# Fitting a minibinder to an Arenimonas PH domain-containing protein

The binder covers a helical surface on its target, a PH domain-containing protein from Arenimonas, along with neighboring loops and strands. Small and hydrophobic side chains lie there among arginines and acidic residues.

The target sequence, possibly one domain of the protein: MDERDEWLTRLRKMRLSWPVRCARTFTPEEMARLSEGLWPASLEDRWVVWHDAGLLRAWRGATGECIYEAELTVDDGGAGHCRILRVCDEPDMYTRSAADAGELDRFEGVLALLLGRRREAAA

The 89-residue starting binder: SIVREYLRRMRDYLREFAETGDEDDYYAAVFYFYKLLRRLRPYFNSDLARRFARIERRVFGGSIDERYLEEGLRLLEELSRRLDDLGLL

Folding the sequences together gives this model.
């Protein structure tokens, strides 16, 4: 609670952005993990990832700048569907990939920090 | 094969990161690592499981460290040879 609340005061909304077509579907289990979010222990950790109220966002941990934003629709089974990925269009904060497929690959890599890794067990 | 393609894409993104310093391409390589892991998990023996765990910890463990990038590329080459020996490429 306190850790998330502290992060939320520093995270910024997406400003200038451009769209990339995205056909990503998330299982109900993945949606639950995205709603729990990825909240790093220090500002040197590279990413915050969180879904809230139909918006999946990824922020630079160090600056709080929003780099990726996806609107998700959740179907009756609890699966989430993305049609458009918005990518930061601020050259000082983000350098475009050579192609839209590279943007999607980068985004999926950020999501995999939460969805692909095993969580460490308590000590 | 799809396994060969995922390995190729992962290596290409890691090389791009090494050449340009663009850390966002490192995360593109992370994507293909987990695609490869999920694709191959049904065929794991203890050796493959250890190899994937080592690569995950050393290369994709949360900190980007150029010293580990060179080791990571060697470990990926060793993995590729092992997969070829097992007929999984």

Every structure and outcome here is computed rather than measured, so real binding may differ.

The binder's second helix supplies most of the starting interface. Each variant mutates the current lead, initially this starting design, and replaces it only if predicted to be better.

## 1. F44W and S63R

What happens when two loop positions take F44W and S63R? The predicted effect is strongly negative. Binder position 44 has no steady target contact either way. R63 gains a salt bridge to the target's E44, while binder Y34 loses its packing against target R117. These contacts hardly explain so large a drop.

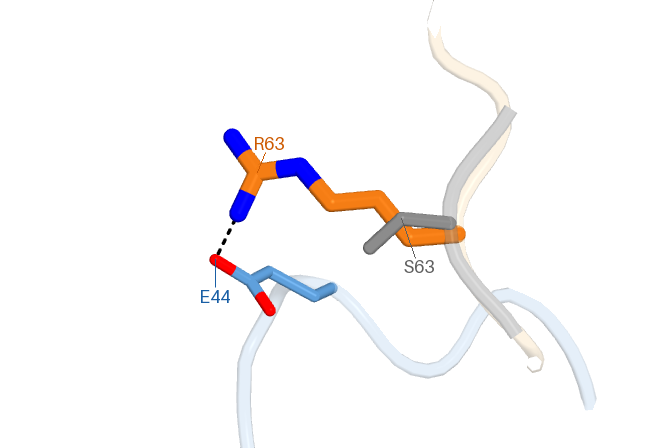
S63R near target E44, with the old side chain gray, the new one orange and target residues blue. The close-ups each come from a single predicted structure, whose polar contacts are dashed; a bond that most other predictions lack is treated as absent in the text.

## 2. F31Y, F44W and V59I

How does F44W fare beside F31Y and V59I? This variant is a poorer predicted binder. In helix 2, Y31 lies against the target's D105 and E108, just as phenylalanine does. Neither other position engages the target, leaving the cause unclear.

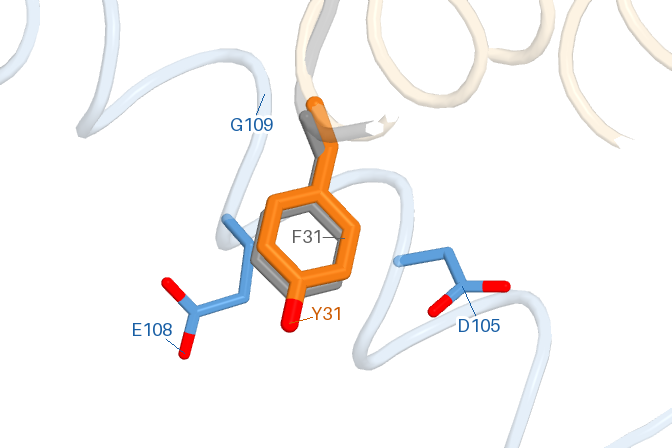
F31Y beside target D105, E108 and G109.

## 3. M10A and S63R

What if S63R accompanies M10A in helix 1? The pair is expected to hurt badly, and the binder cannot be placed reliably. Neither original residue holds the target, so trimming methionine may disturb the binder's own packing.

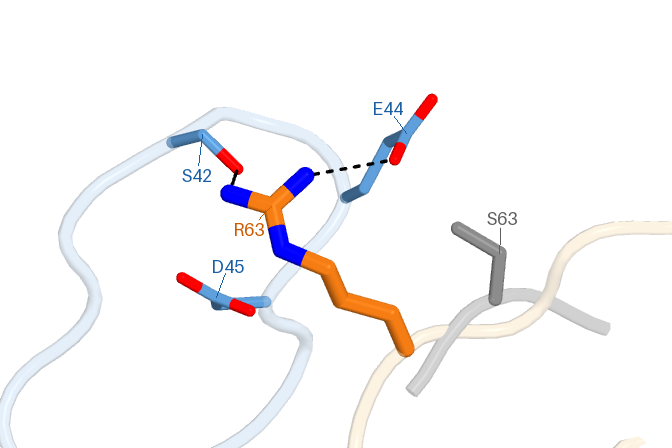
S63R with target S42, E44 and D45.

## 4. F31Y, F44W and G61S

Where do F31Y, F44W and the loop mutation G61S take us? They are predicted to diminish binding. Y31 keeps the same partners, but binder position 61 loses a glancing contact with target R117, and binder Y34 also leaves that arginine. Every variant containing F44W has fared poorly, though none isolates it.

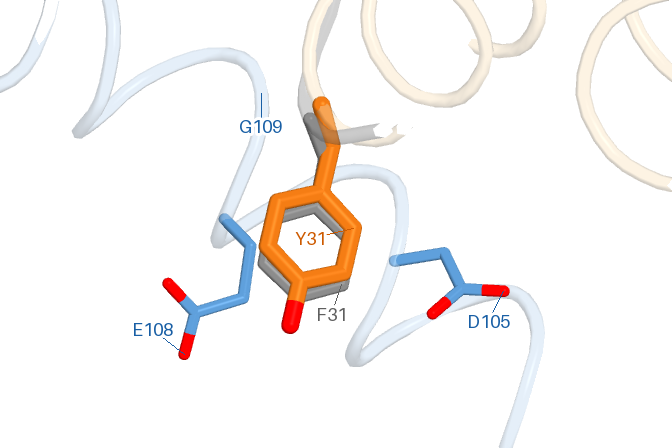
F31Y near target D105, E108 and G109.

## 5. Y13F, F31Y and E56R

What would you expect from Y13F, F31Y and E56R? The result is a far poorer predicted binder, with an uncertain placement. Y13F removes the helix 1 hydroxyl that hydrogen-bonds to target D105, while E56R puts positive charge in helix 3 near target R117. Either could contribute.

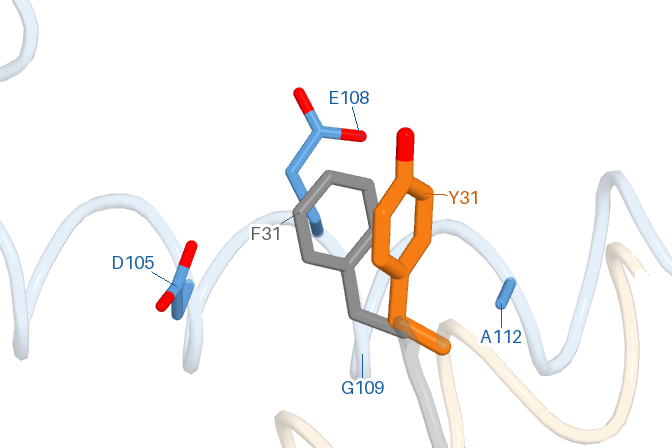
F31Y among target D105, E108, G109 and A112.

## 6. D24V, D25I and A28L

How does helix 2 respond to the hydrophobic trio D24V, D25I and A28L? Predicted binding diminishes sharply, and no dependable complex emerges. In the current lead, D24 and D25 form salt bridges with the target's R60 and R106, respectively, and A28 nestles against its D105 and R106. Lost charge pairing and crowding are both plausible causes.

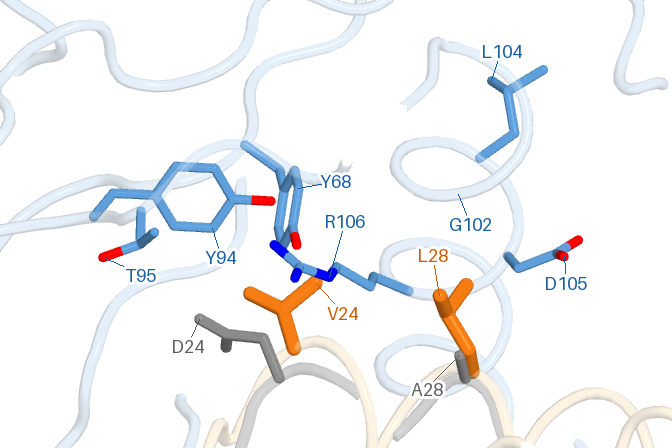
D24V and A28L overlaid on the earlier pose, near target Y94, D105 and R106.

## 7. E23H, A28L and V30L

And E23H, A28L and V30L in the same helix? These are expected to hurt greatly, leaving the binder's position unresolved. E23H removes the acid paired with target R46. The leucines add bulk where smaller residues meet target D105, R106 and G109, possibly holding the helices apart.

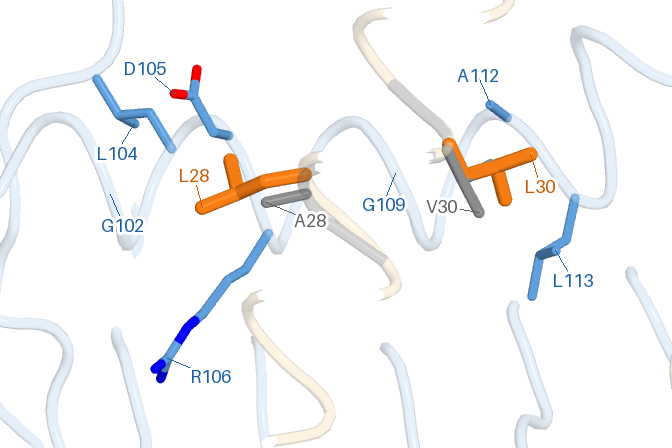
A28L and V30L overlaid on the earlier pose, near target D105, R106 and G109.

## 8. D25W and Y27T

What comes of enlarging one side chain and shrinking another, with D25W and Y27T? Predicted binding is essentially unchanged, so the current lead stays. W25 trades a salt bridge for packing against target S97 and R106. T27 gives up the target's W47 and L113 but hydrogen-bonds to its R46, while binder V30 picks up L113. Gains may offset losses.

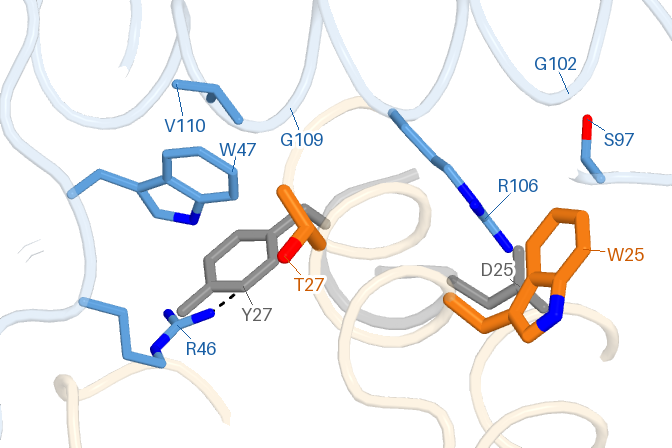
Y27T and D25W with target R46, W47, S97 and R106.

## 9. E23P, D24Y and D25S

What if E23P, D24Y and D25S replace the acidic start of helix 2? The predicted effect is about neutral, and the variant is not kept. The salt bridges to target R46, R60 and R106 vanish, and the binder sits differently: P23 meets target R83 and I84, and Y24 hydrogen-bonds to target W18. The tie therefore says little about whether the original arrangement needs those acids.

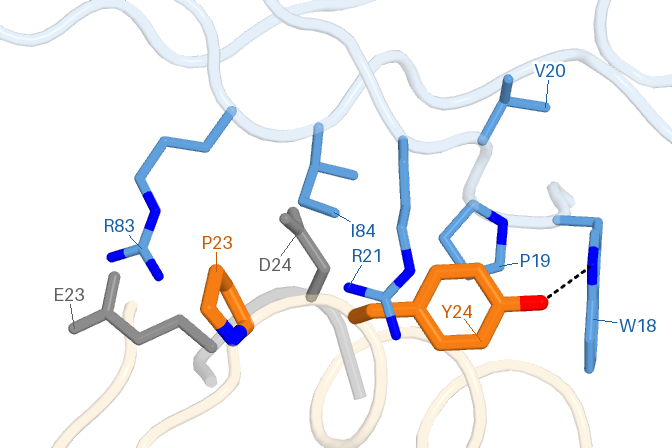
D24Y and E23P near target W18, R83 and I84, with the old binder overlaid on the new pose.

## 10. Y13W and F31P

How do Y13W and F31P compare with the current lead? They make a poorer predicted binder. W13 preserves the hydrogen bond to target D105, but P31 shifts toward target G109, and binder Y27 and Y34 lose some packing. Proline lacks a backbone amide hydrogen and may distort helix 2.

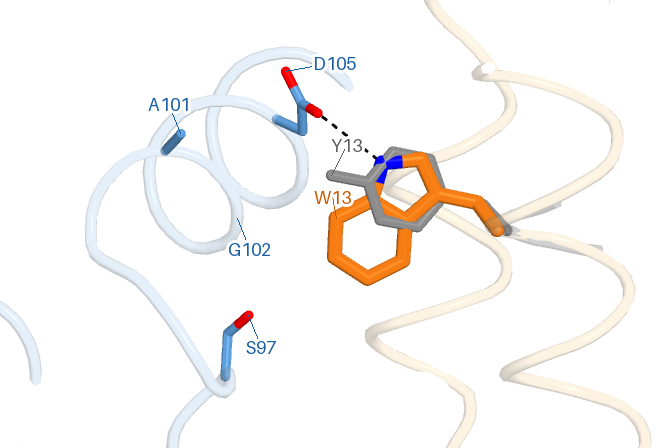
Y13W beside target G102 and D105.

## 11. M10L and D12R

What do M10L and D12R do in helix 1? Their predicted effect is negative. Neither position contacts the target consistently, before or after, yet binder Y34 loses touch with target G116. The cause may be indirect.

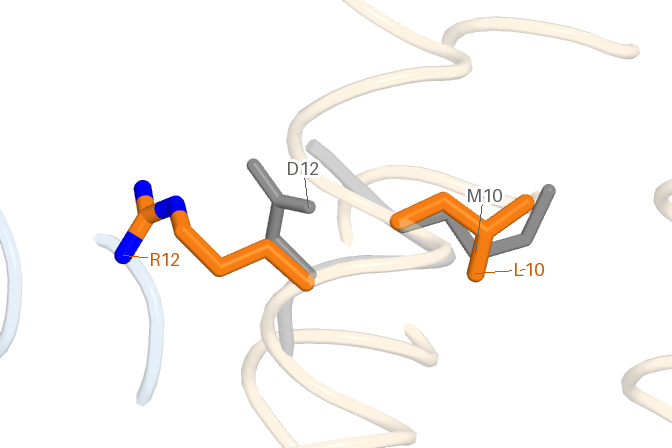
M10L and D12R, with no target residue close enough to draw.

## 12. F31Y, G61S and Y68M

What about F31Y and G61S with Y68M in helix 4? This combination is predicted to boost binding and becomes the current lead. Y31 still rests on target D105 and E108, while S61 and M68 form no lasting target contacts. Comparison with variant 4 points to adding M68, retaining F44, or both, but the contacts offer no explanation.

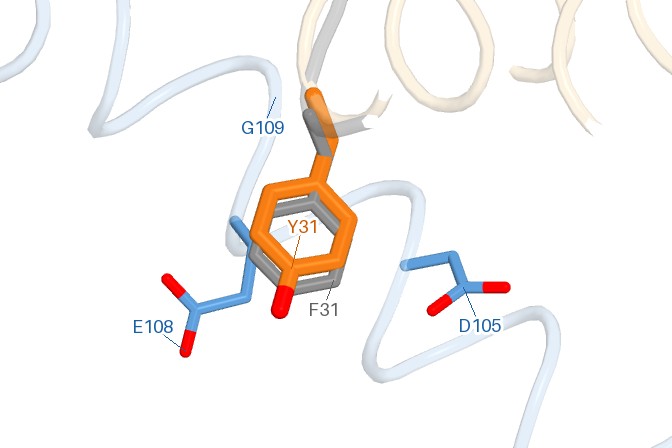
F31Y alongside target D105, E108 and G109.

## 13. Y27R, R41D and F60Y

How does this lead take Y27R, R41D and F60Y? The predicted effect is severely negative, with no trustworthy placement. Beforehand, binder R41 and F60 have little or no target contact, whereas Y27 spans the target's R46, W47, G109, V110 and L113. Arginine may suit that largely hydrophobic, arginine-flanked patch poorly, though its effect is not isolated.

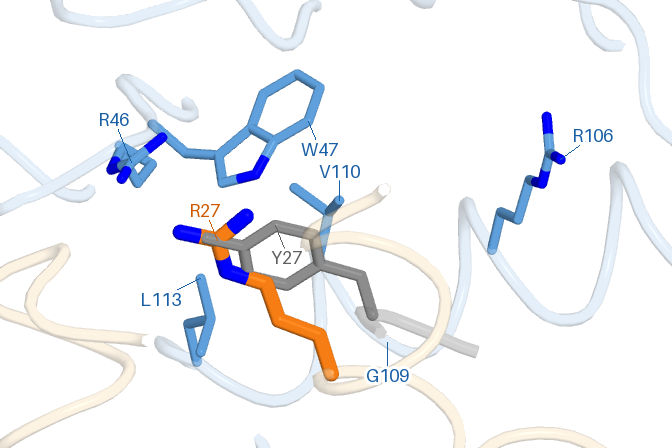
Y27R overlaid on the earlier pose, near target R46, W47 and L113.

## 14. Y27T and V30L

What happens when Y27T is paired with V30L? The pair is expected to hurt. T27 retains target G109 and V110 but lacks the hydrogen bond seen in variant 8. L30 exchanges target G109 for L113, apparently without making up for the missing aromatic ring.

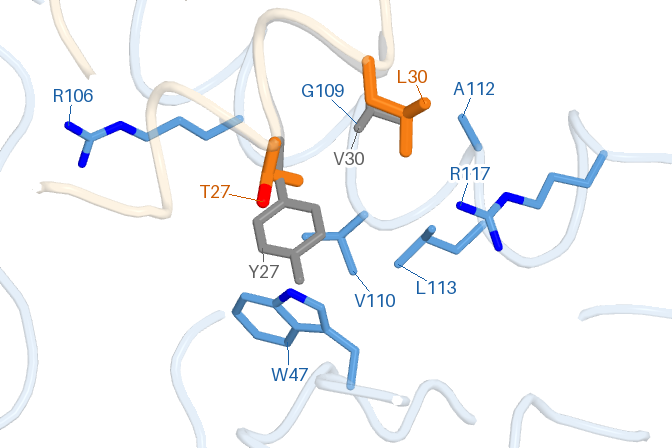
Y27T and V30L with target W47, G109, V110 and L113.

## 15. Y13A, A28G and V30I

Which way do Y13A, A28G and V30I move the prediction? They are predicted to diminish binding. A13 loses the hydrogen bond to target D105, and G28 only grazes target D105 and R106. I30 still meets target G109. The lost contacts, and perhaps glycine's flexibility, seem to outweigh new packing between binder F60 and target L113.

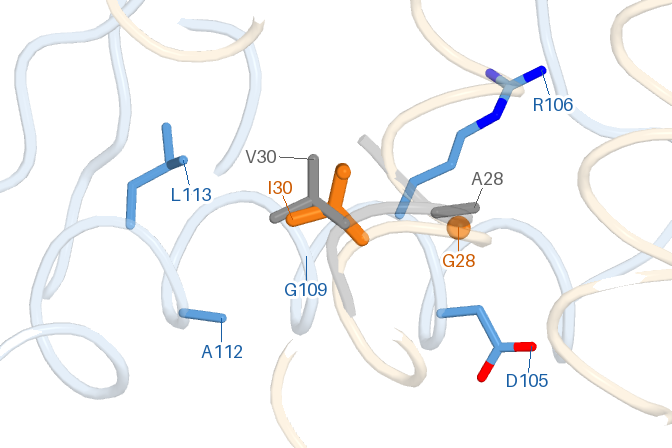
V30I and A28G near target D105, R106 and G109.

## 16. Y43H, S63R and D84R

What follows from Y43H, S63R and D84R? This is a better predicted binder, and all three mutations carry forward. R63 reaches from its loop to form a salt bridge with target E44, while H43 in helix 2 and R84 in helix 4 make no steady target contact. The bridge may help, but it also forms in variant 1, so the accompanying mutations appear to matter.

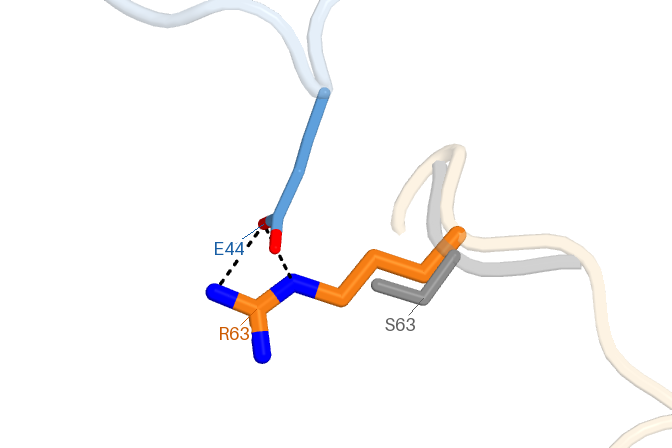
S63R beside target E44.

## 17. D22V, A28L and Y34F

How do D22V, A28L and Y34F fare together? They are expected to hurt severely, and the complex becomes uncertain. D22V removes a loop's salt bridge to target R106, and Y34F removes the hydroxyl from a residue hydrogen-bonded to target R117. A28L again accompanies a large loss, suggesting crowding without proving it.

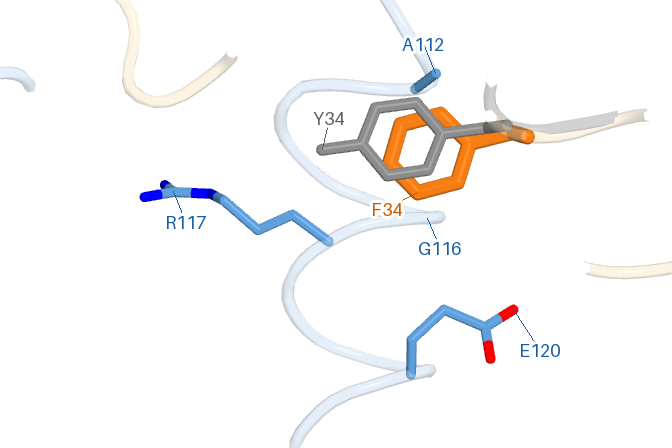
Y34F with target A112, G116 and R117.

## 18. R15E and L48E

What do two added glutamates, R15E in helix 1 and L48E in helix 3, bring? The predicted effect is positive, making this the current lead. Neither position holds the target directly, but binder E56 gains a salt bridge to target R118. A more negative binder may better complement this arginine-rich surface.

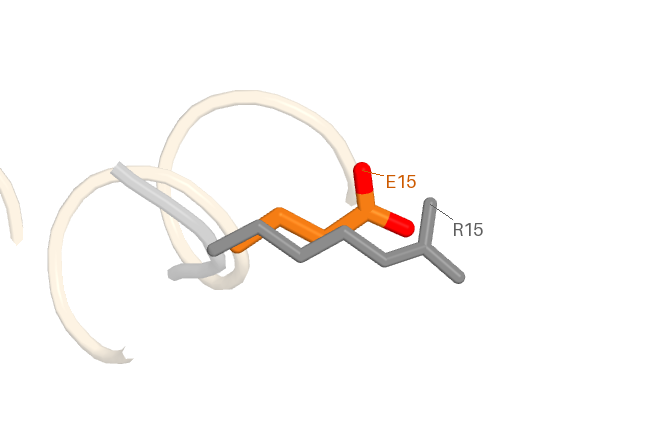
R15E, with no target residue close enough to draw.

## What the target wants

Variant 18 is the best overall and a far better predicted binder than the start, carrying R15E, F31Y, Y43H, L48E, G61S, S63R, Y68M and D84R.

Its sequence: SIVREYLRRMRDYLEEFAETGDEDDYYAAVYYFYKLLRRLRPHFNSDEARRFARIERRVFSGRIDERMLEEGLRLLEELSRRLRDLGLL

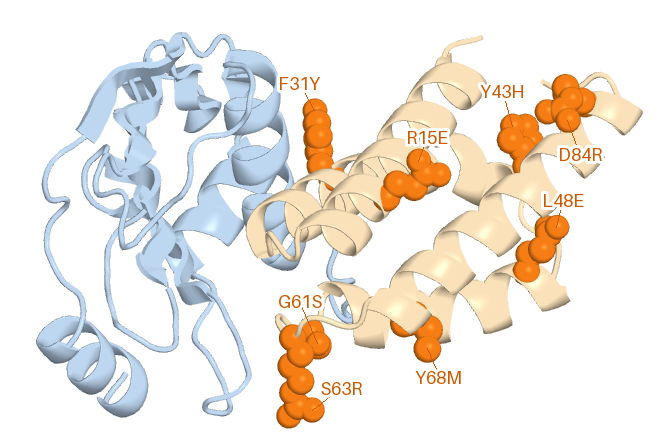
The final complex, with the target pale blue, the binder pale orange and side chains changed from the start as orange spheres.

In this confidently modelled interface, the predictions favor acids at binder positions 22 to 25, facing target R46, R60 and R106. They favor aromatics along the target helix: binder Y13 and Y32 donate hydrogen bonds to target D105, while binder Y27, Y31, Y34 and F60 supply packing around it and toward target G116. Binder position 28 appears best left as alanine. At the edges, binder R63 pairs with target E44 and D45, binder E56 pairs with target R118, and the binder backbone at 60 to 62 hydrogen-bonds to target R117 and R46.

Because mutations come in groups, the warnings are tentative. The predictions disfavor leucine or glycine at binder position 28, arginine at 27, proline at 31, tryptophan at 44, and losing the hydrogen-bond donor at 13. They also argue against removing the acids without supplying replacement contacts.